The target was a bacteriocin immunity protein from Lactobacillus, or possibly one domain of it.

Target sequence: MDIKDVVDQVKEIKEEQSDPEVAHLLEDNLYEQVLNMIASSKCSDPKSFAKEALKTKDILFRRWYA

The site was an acid-rich helical surface with adjoining loops, which a 93-residue minibinder covered with its beta sheet.

Starting binder: SAESLARRVFRMLVRAYRRDGYVDLRRFARRAARELRRRVPEVILDILGEHVAQIKIRDSSGRSYTILIRTDKVTVVLLNAETGKYLKLRLHQ

The predicted pose of the binder on its target:
Amino acid sequence: MDIKDVVDQVKEIKEEQSDPEVAHLLEDNLYEQVLNMIASSKCSDPKSFAKEALKTKDILFRRWYA
Amino acid sequence: SAESLARRVFRMLVRAYRRDGYVDLRRFARRAARELRRRVPEVILDILGEHVAQIKIRDSSGRSYTILIRTDKVTVVLLNAETGKYLKLRLHQ
Repeated sequence: MDIKDVVDQVKEIKEEQSDPEVAHLLEDNLYEQVLNMIASSKCSDPKSFAKEALKTKDILFRRWYA
Repeated sequence: SAESLARRVFRMLVRAYRRDGYVDLRRFARRAARELRRRVPEVILDILGEHVAQIKIRDSSGRSYTILIRTDKVTVVLLNAETGKYLKLRLHQ
């Protein structure tokens, strides 16, 4: 996974904004992907990856299941 | 393949919805998980809400996927946990 993959996934999460359960699923998985890269020493720039992934927090959707 | 499994779950969901006009999430999700256990070695079902469940699977090659089920929108989502690629199947607009 490179930084472009993170940018693309953030865009996809925004596109699923009207489907909060789908957006939440994708967001959780993105964070897990980034954390796994960092934890396994496979991330060359943890700060940039974390910053890009956290842009999903600016997307308005509920993060609880109804 | 994971896609064929997700499409099978989706067909089961559509058929249940067309038969009854609604779908009980817990009963359906347990049935879907049972069907998947016949086909892949690892299946974990999580009931997330009244209309939402997810089923995490690991296939025989060790690949991990999540199948999200929305009974109120007659929707199944297949997520490849390793790539973030996903497929959304929804009964017509």

The target presented a hydrophobic patch (V22, L25, L26) bordered by acids (E12, E16, D19, E21), amides (Q9, N29, Q33) and a loop carrying Y65 and A66. All structures and outcomes here came from computation, not experiment. Each variant was made by mutating the reference, meaning the best binder so far.

## Variant 1

L79->F/A81->L/E82->N changed a leucine resting on target L25 and N29, plus loop residues whose backbones hydrogen-bonded to target N29 and Q33. Predicted binding fell far short of the reference. No reliable pose emerged; the larger side chains may have crowded the target helix.

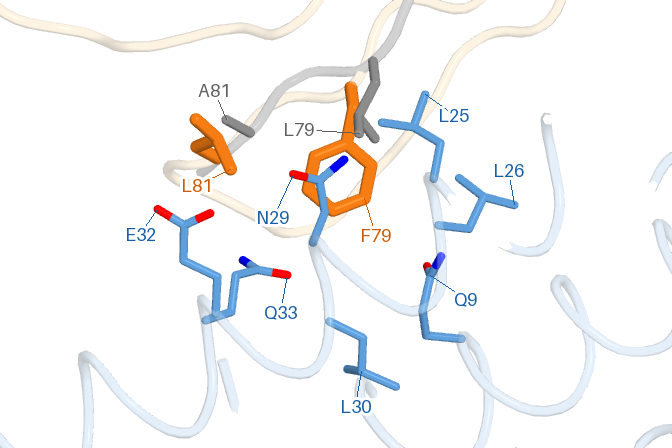
L79->F/A81->L near target L25, L26, N29 and Q33, with old side chains gray, new ones orange and target residues blue. Here and below, any dashes link polar atoms that lie close in one sampled model; the discussion ignores those that don't recur across predictions.

## Variant 2

L79->I/E82->P revisited the positions facing target L25, N29 and Q33. With these installed, the binder was predicted to be far inferior. I79 added target L26 and P82 kept the backbone bond, but binder V52, T66 and L68 lost contacts, suggesting a poorly seated sheet.

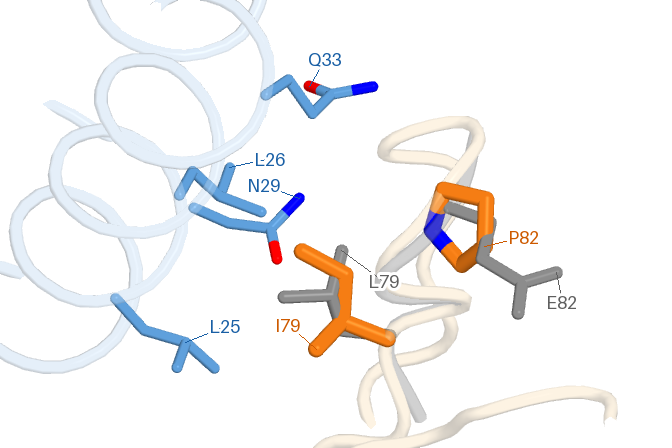
L79->I/E82->P near target L25, L26, N29 and Q33.

## Variant 3

V52->L/L68->N replaced a valine against target E21 and a leucine spanning target E21, V22 and L25. Modelled affinity held steady, and the reference stayed. L52 also reached target Y65, while N68 kept only L25, so gain and loss may have cancelled.

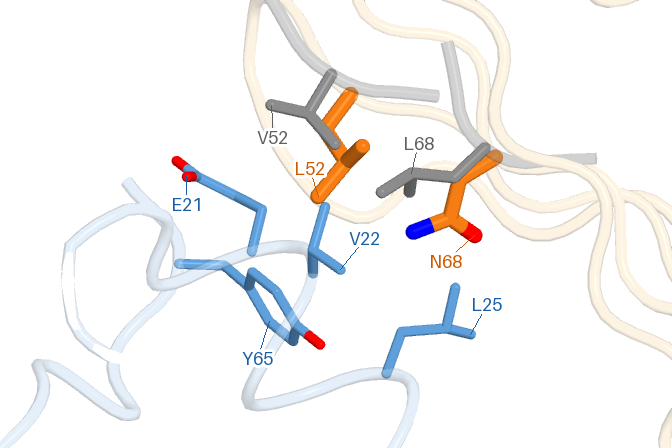
V52->L/L68->N near target E21, V22, L25 and Y65.

## Variant 4

L48->Y/Y86->R altered a leucine touching target Y65 and a tyrosine lying across target E12, E16 and L26, hydrogen-bonded to E16. The pair strongly disfavored predicted binding. The binder could not be placed confidently; perhaps arginine, despite its complementary charge, could not replace the ring's packing.

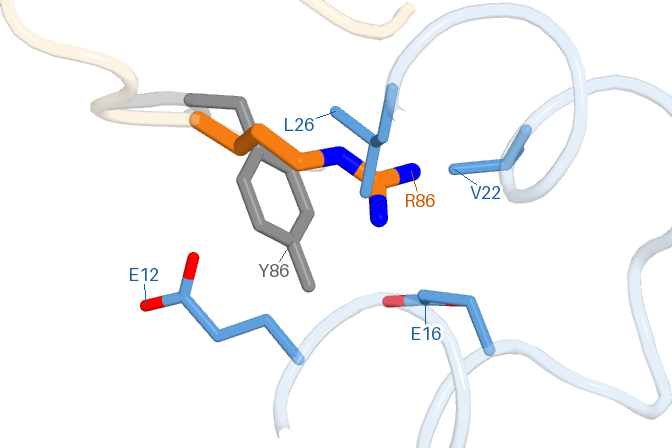
Y86->R, laid onto the earlier pose, near target E12, E16, V22 and L26.

## Variant 5

L48->I/L79->T/E82->D changed the residues meeting target Y65, L25 with N29, and Q33, respectively. Computed recognition was far poorer than in the reference, with no dependable pose. Small, polar threonine may have covered the hydrophobic patch badly.

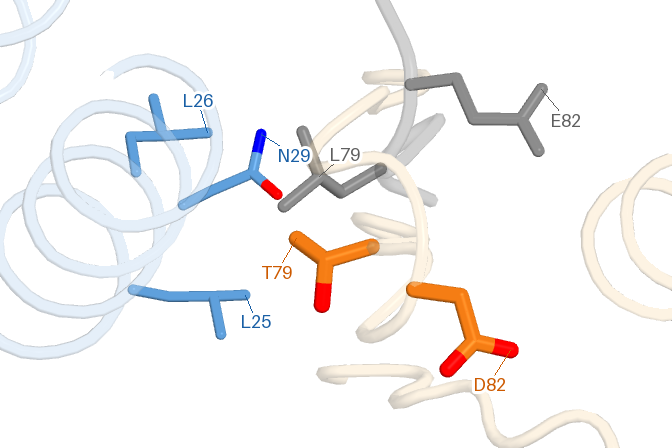
L79->T/E82->D near target L25, L26 and N29.

## Variant 6

H51->W/L79->H/Y86->I combined a loop position lacking steady contacts with the leucine on target L25 and N29 and the tyrosine on E12, E16 and L26. Modelled binding greatly underperformed the reference. No convincing pose formed, plausibly because two packing residues changed together.

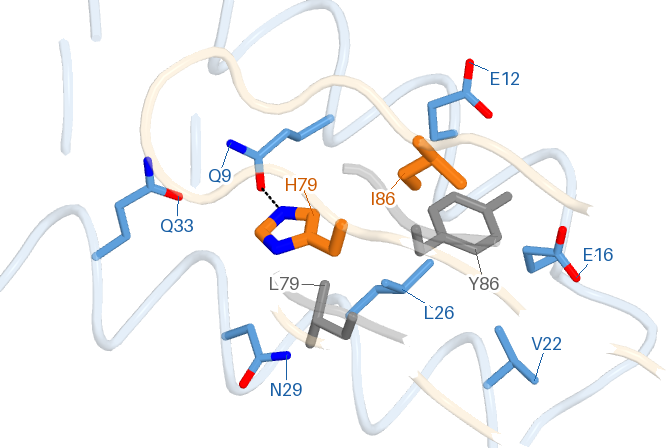
L79->H/Y86->I near target E12, E16, L26 and N29.

## Variant 7

In L25->V/T66->I/N80->S, the binder's own L25 had no steady target contact, T66 touched target L25, and N80 grazed target N29. The result was a superior predicted binder and became the reference. The mutated positions kept their contact pattern, while binder L79 gained target L26. Isoleucine probably suited the target leucine better than polar threonine, though it was never tested alone.

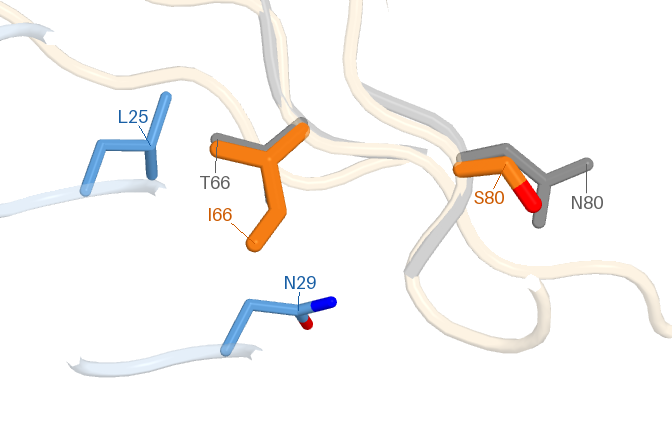
T66->I/N80->S near target L25 and N29.

## Variant 8

Y86->F/R90->Q changed the tyrosine hydrogen-bonded to target E16 and an arginine salt-bridged to target D19. Predicted affinity fell. F86 kept the ring's packing, but both polar links vanished, which likely loosened the hold on the acidic rim.

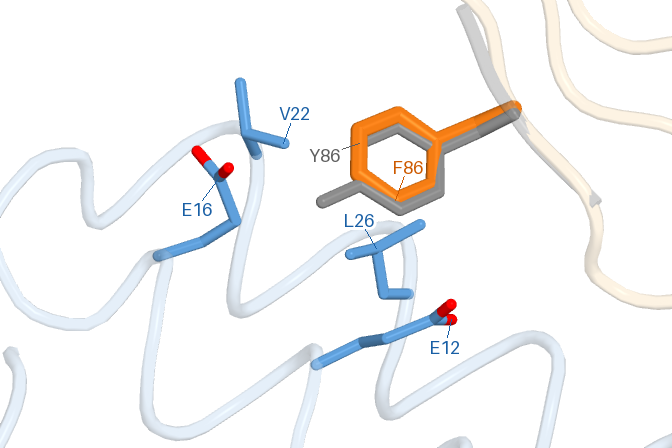
Y86->F near target E12, E16, V22 and L26.

## Variant 9

E50->D/L68->R replaced a glutamate brushing target A66 and the leucine over target E21, V22 and L25. This disfavored modelled binding. D50 made no steady contact, and R68 kept only L25 without pairing with E21, so it probably brought an uncompensated charge onto the hydrophobic patch.

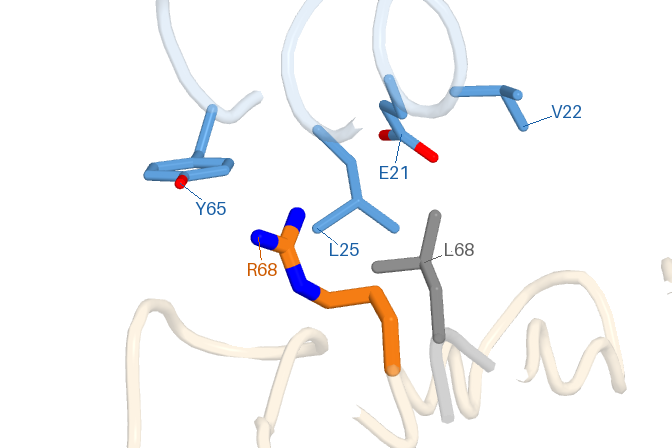
L68->R near target E21, V22, L25 and Y65.

## Variant 10

A81->L/R90->N involved the alanine whose backbone bonded to target N29 and the arginine paired with target D19. Predicted recognition was poorer than in the reference. L81 kept its bond and added packing against N29, whereas N90 lost contact, making the missing salt bridge the likelier cause.

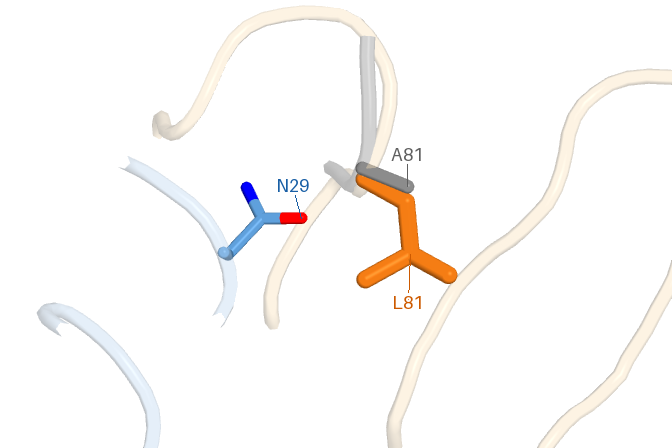
A81->L near target N29.

## Variant 11

R70->Q/G84->I changed an arginine salt-bridged to target E21 but close to target R62, and a glycine skimming target Q9, E12, N29 and Q33. Computed binding underperformed the reference. Q70 hydrogen-bonded to target D19 and E21, and I84 lay against target M1, D5, Q9, L30 and Q33. Its bulk may have displaced its neighbors, since binder L79 lost target L26 and binder A81 switched from N29 to Q33.

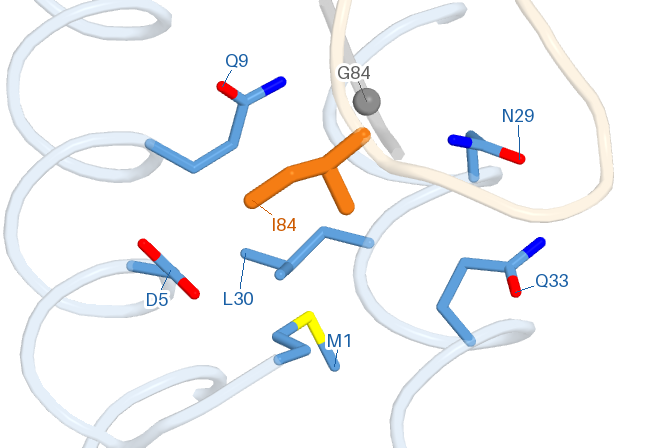
G84->I near target M1, D5, Q9, N29, L30 and Q33.

## Variant 12

L68->Y/L79->R replaced both leucines flanking target L25, which also reached V22 and L26. The binder was predicted to be far inferior and had no trustworthy pose. A bulky ring and a charge probably fitted this nonpolar surface poorly.

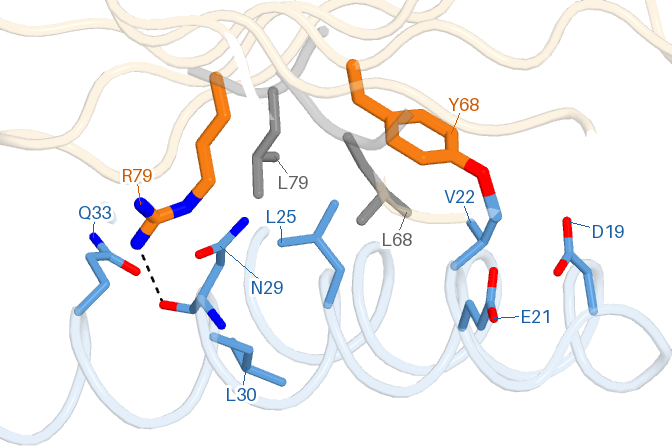
L68->Y/L79->R near target E21, V22, L25 and N29.

## Variant 13

R70->Q/G84->Q again changed the arginine near target E21 and R62 and the glycine skimming target Q9 and N29. Modelled affinity rose, making this the reference. Q70 bonded to target D19 and E21, presumably escaping repulsion from R62. Q84 packed against target Q9 and L26 and hydrogen-bonded to N29 and the L26 backbone, while binder E50 gained a backbone bond to target A66. Only position 84 differed from variant 11, so glutamine suited it better than isoleucine.

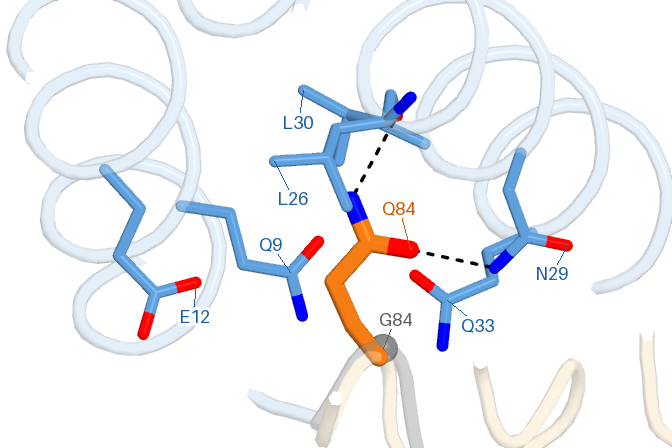
G84->Q near target Q9, L26 and N29.

## Variant 14

A6->V/E50->R/Q70->N altered a helix residue without steady target contact, the glutamate backbone-bonded to target A66, and the glutamine bridging target D19 and E21. These strongly disfavored predicted binding. None of the new residues held a contact, the pose shifted, and packing against target Y65 disappeared. Asparagine may have been too short to reach the acids.

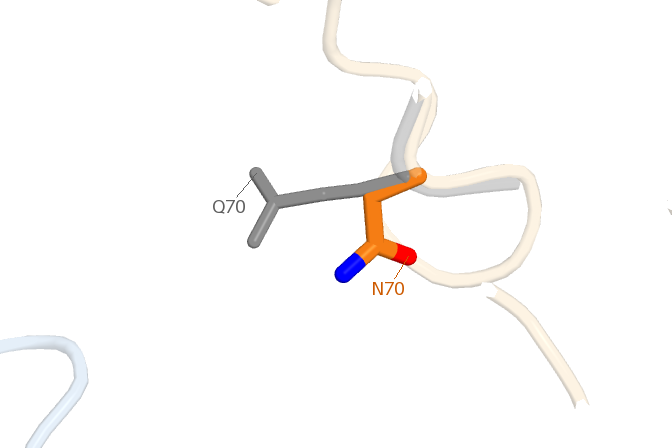
Q70->N, with the old binder laid onto the new pose and no target residue close enough to draw.

## Variant 15

L48->I/K73->I/E82->N changed the leucine on target Y65, a lysine salt-bridged to target D19, and the glutamate backbone-bonded to target Q33. Computed recognition was far poorer. Without a reliable pose the cause stayed unclear, though losing the lysine's charge was one candidate.

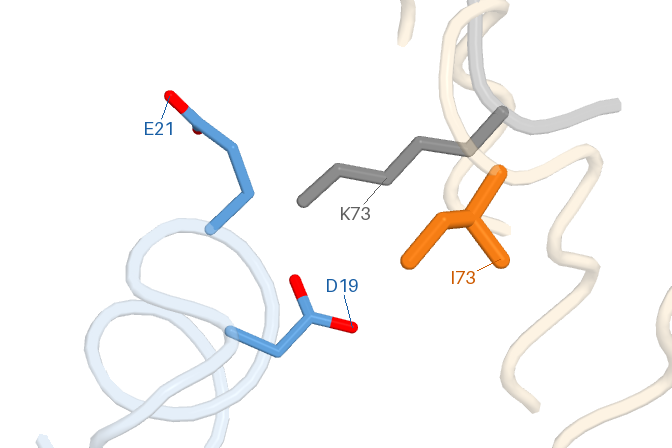
K73->I near target D19 and E21.

## Variant 16

E82->H/Y86->F replaced the residues hydrogen-bonded to target Q33 and E16. Predicted binding trailed the reference by a wide margin. H82 only grazed Q33, and F86 kept its packing without the E16 bond. As in variant 8, the tyrosine hydroxyl seemed to matter, but neither variant isolated it.

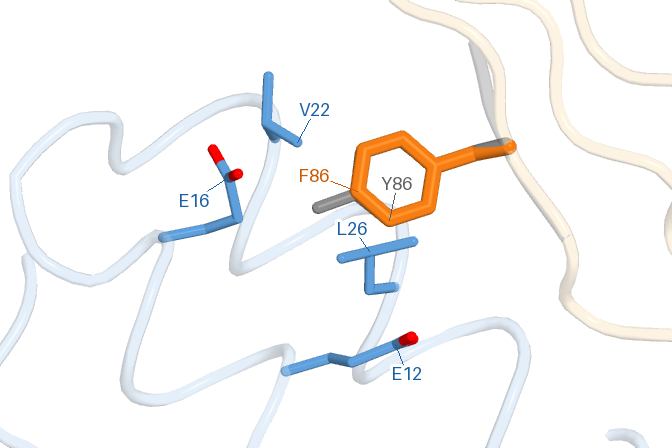
Y86->F near target E12, E16, V22 and L26.

## Variant 17

S80->N/Q84->G restored two starting residues, replacing a serine grazing target N29 and the glutamine engaging target Q9, L26 and N29. The binder was predicted to be superior and became the reference. N80 and G84 touched the target only lightly, so contacts did not explain the gain. It did suggest that Q70 had driven variant 13's improvement.

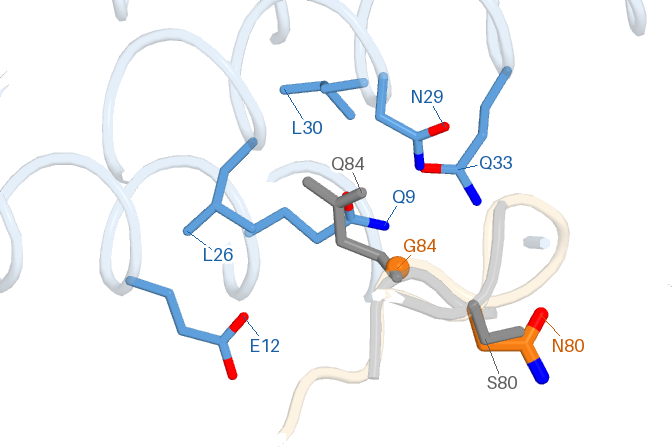
S80->N/Q84->G near target Q9, L26, N29 and Q33.

## Variant 18

L68->M/Q70->R changed the leucine on target E21, V22 and L25 and the glutamine bonded to target D19 and E21. Modelled affinity fell sharply. M68 kept the same partners, and R70 salt-bridged both acids while binder K73 lost them. Arginine may simply have displaced the lysine, although methionine's flexibility could also have cost something.

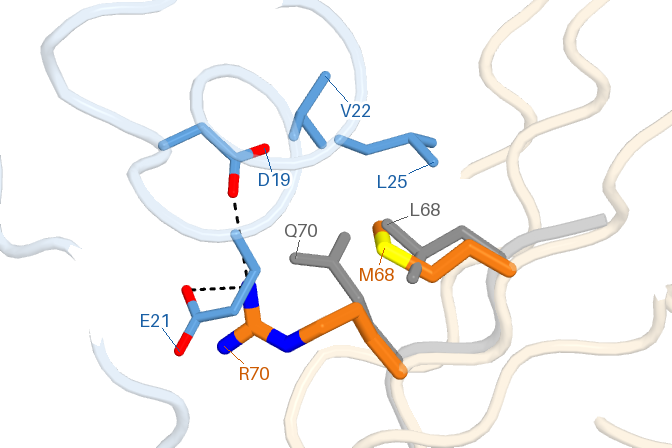
L68->M/Q70->R near target D19, E21, V22 and L25.

## Variant 19

L48->W/K73->N/V77->A replaced the leucine on target Y65, the lysine paired with target D19 and E21, and a valine brushing target V22 and L25. The set disfavored computed binding. Neither W48 nor N73 held a contact, and binder Q70 lost its bond to E21, so both packing and polar losses probably contributed.

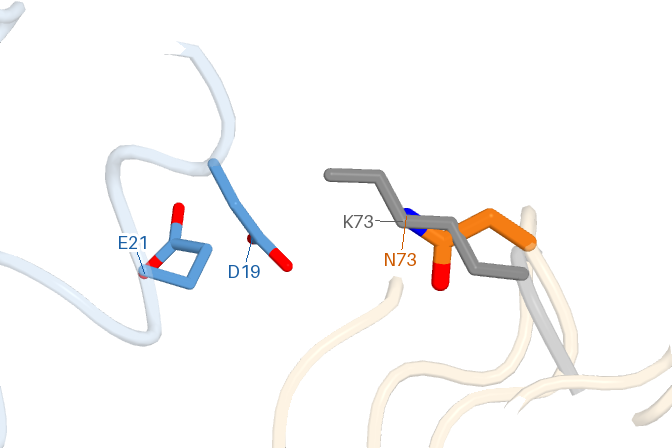
K73->N near target D19 and E21.

## What the predictions favored

The best design was variant 17, which carried L25->V/T66->I/R70->Q relative to the start. It was predicted to bind far better than the starting binder, with a confidently modelled interface.

Final binder: SAESLARRVFRMLVRAYRRDGYVDVRRFARRAARELRRRVPEVILDILGEHVAQIKIRDSSGRSYIILIQTDKVTVVLLNAETGKYLKLRLHQ

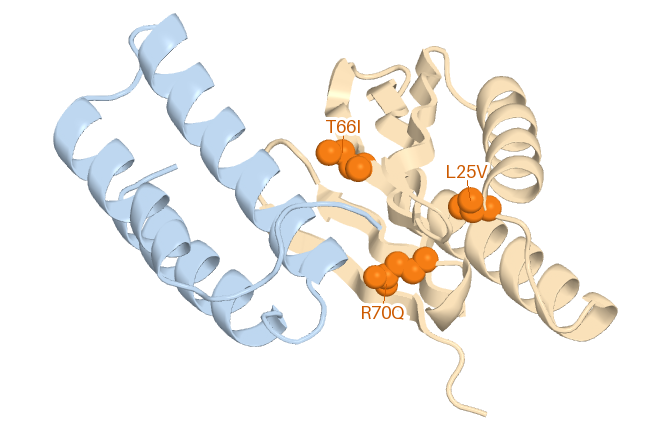
The final complex, with the target pale blue, the binder pale orange and side chains differing from the start as orange spheres.

Because mutations came in groups, the preferences at individual positions remained mostly inferences. The predictions favored medium-sized aliphatic residues, binder I66, L68 and L79, over target V22, L25 and L26, with binder L48 and V52 against target Y65. Along the acidic rim they favored binder Y86, packing and hydrogen-bonding to target E16, and positive K73, K88 and R90, with neutral Q70 bridging target D19 and E21. Near target N29, small binder A81 and G84 sufficed.

Variants fared worse when they replaced binder L48, L79, E82 or Y86, put arginine on the hydrophobic patch, or removed the charge at binder 73 or 90. Extra contacts at binder 84 and extra positive charge at 70 brought no dependable predicted benefit, even against so acidic a site.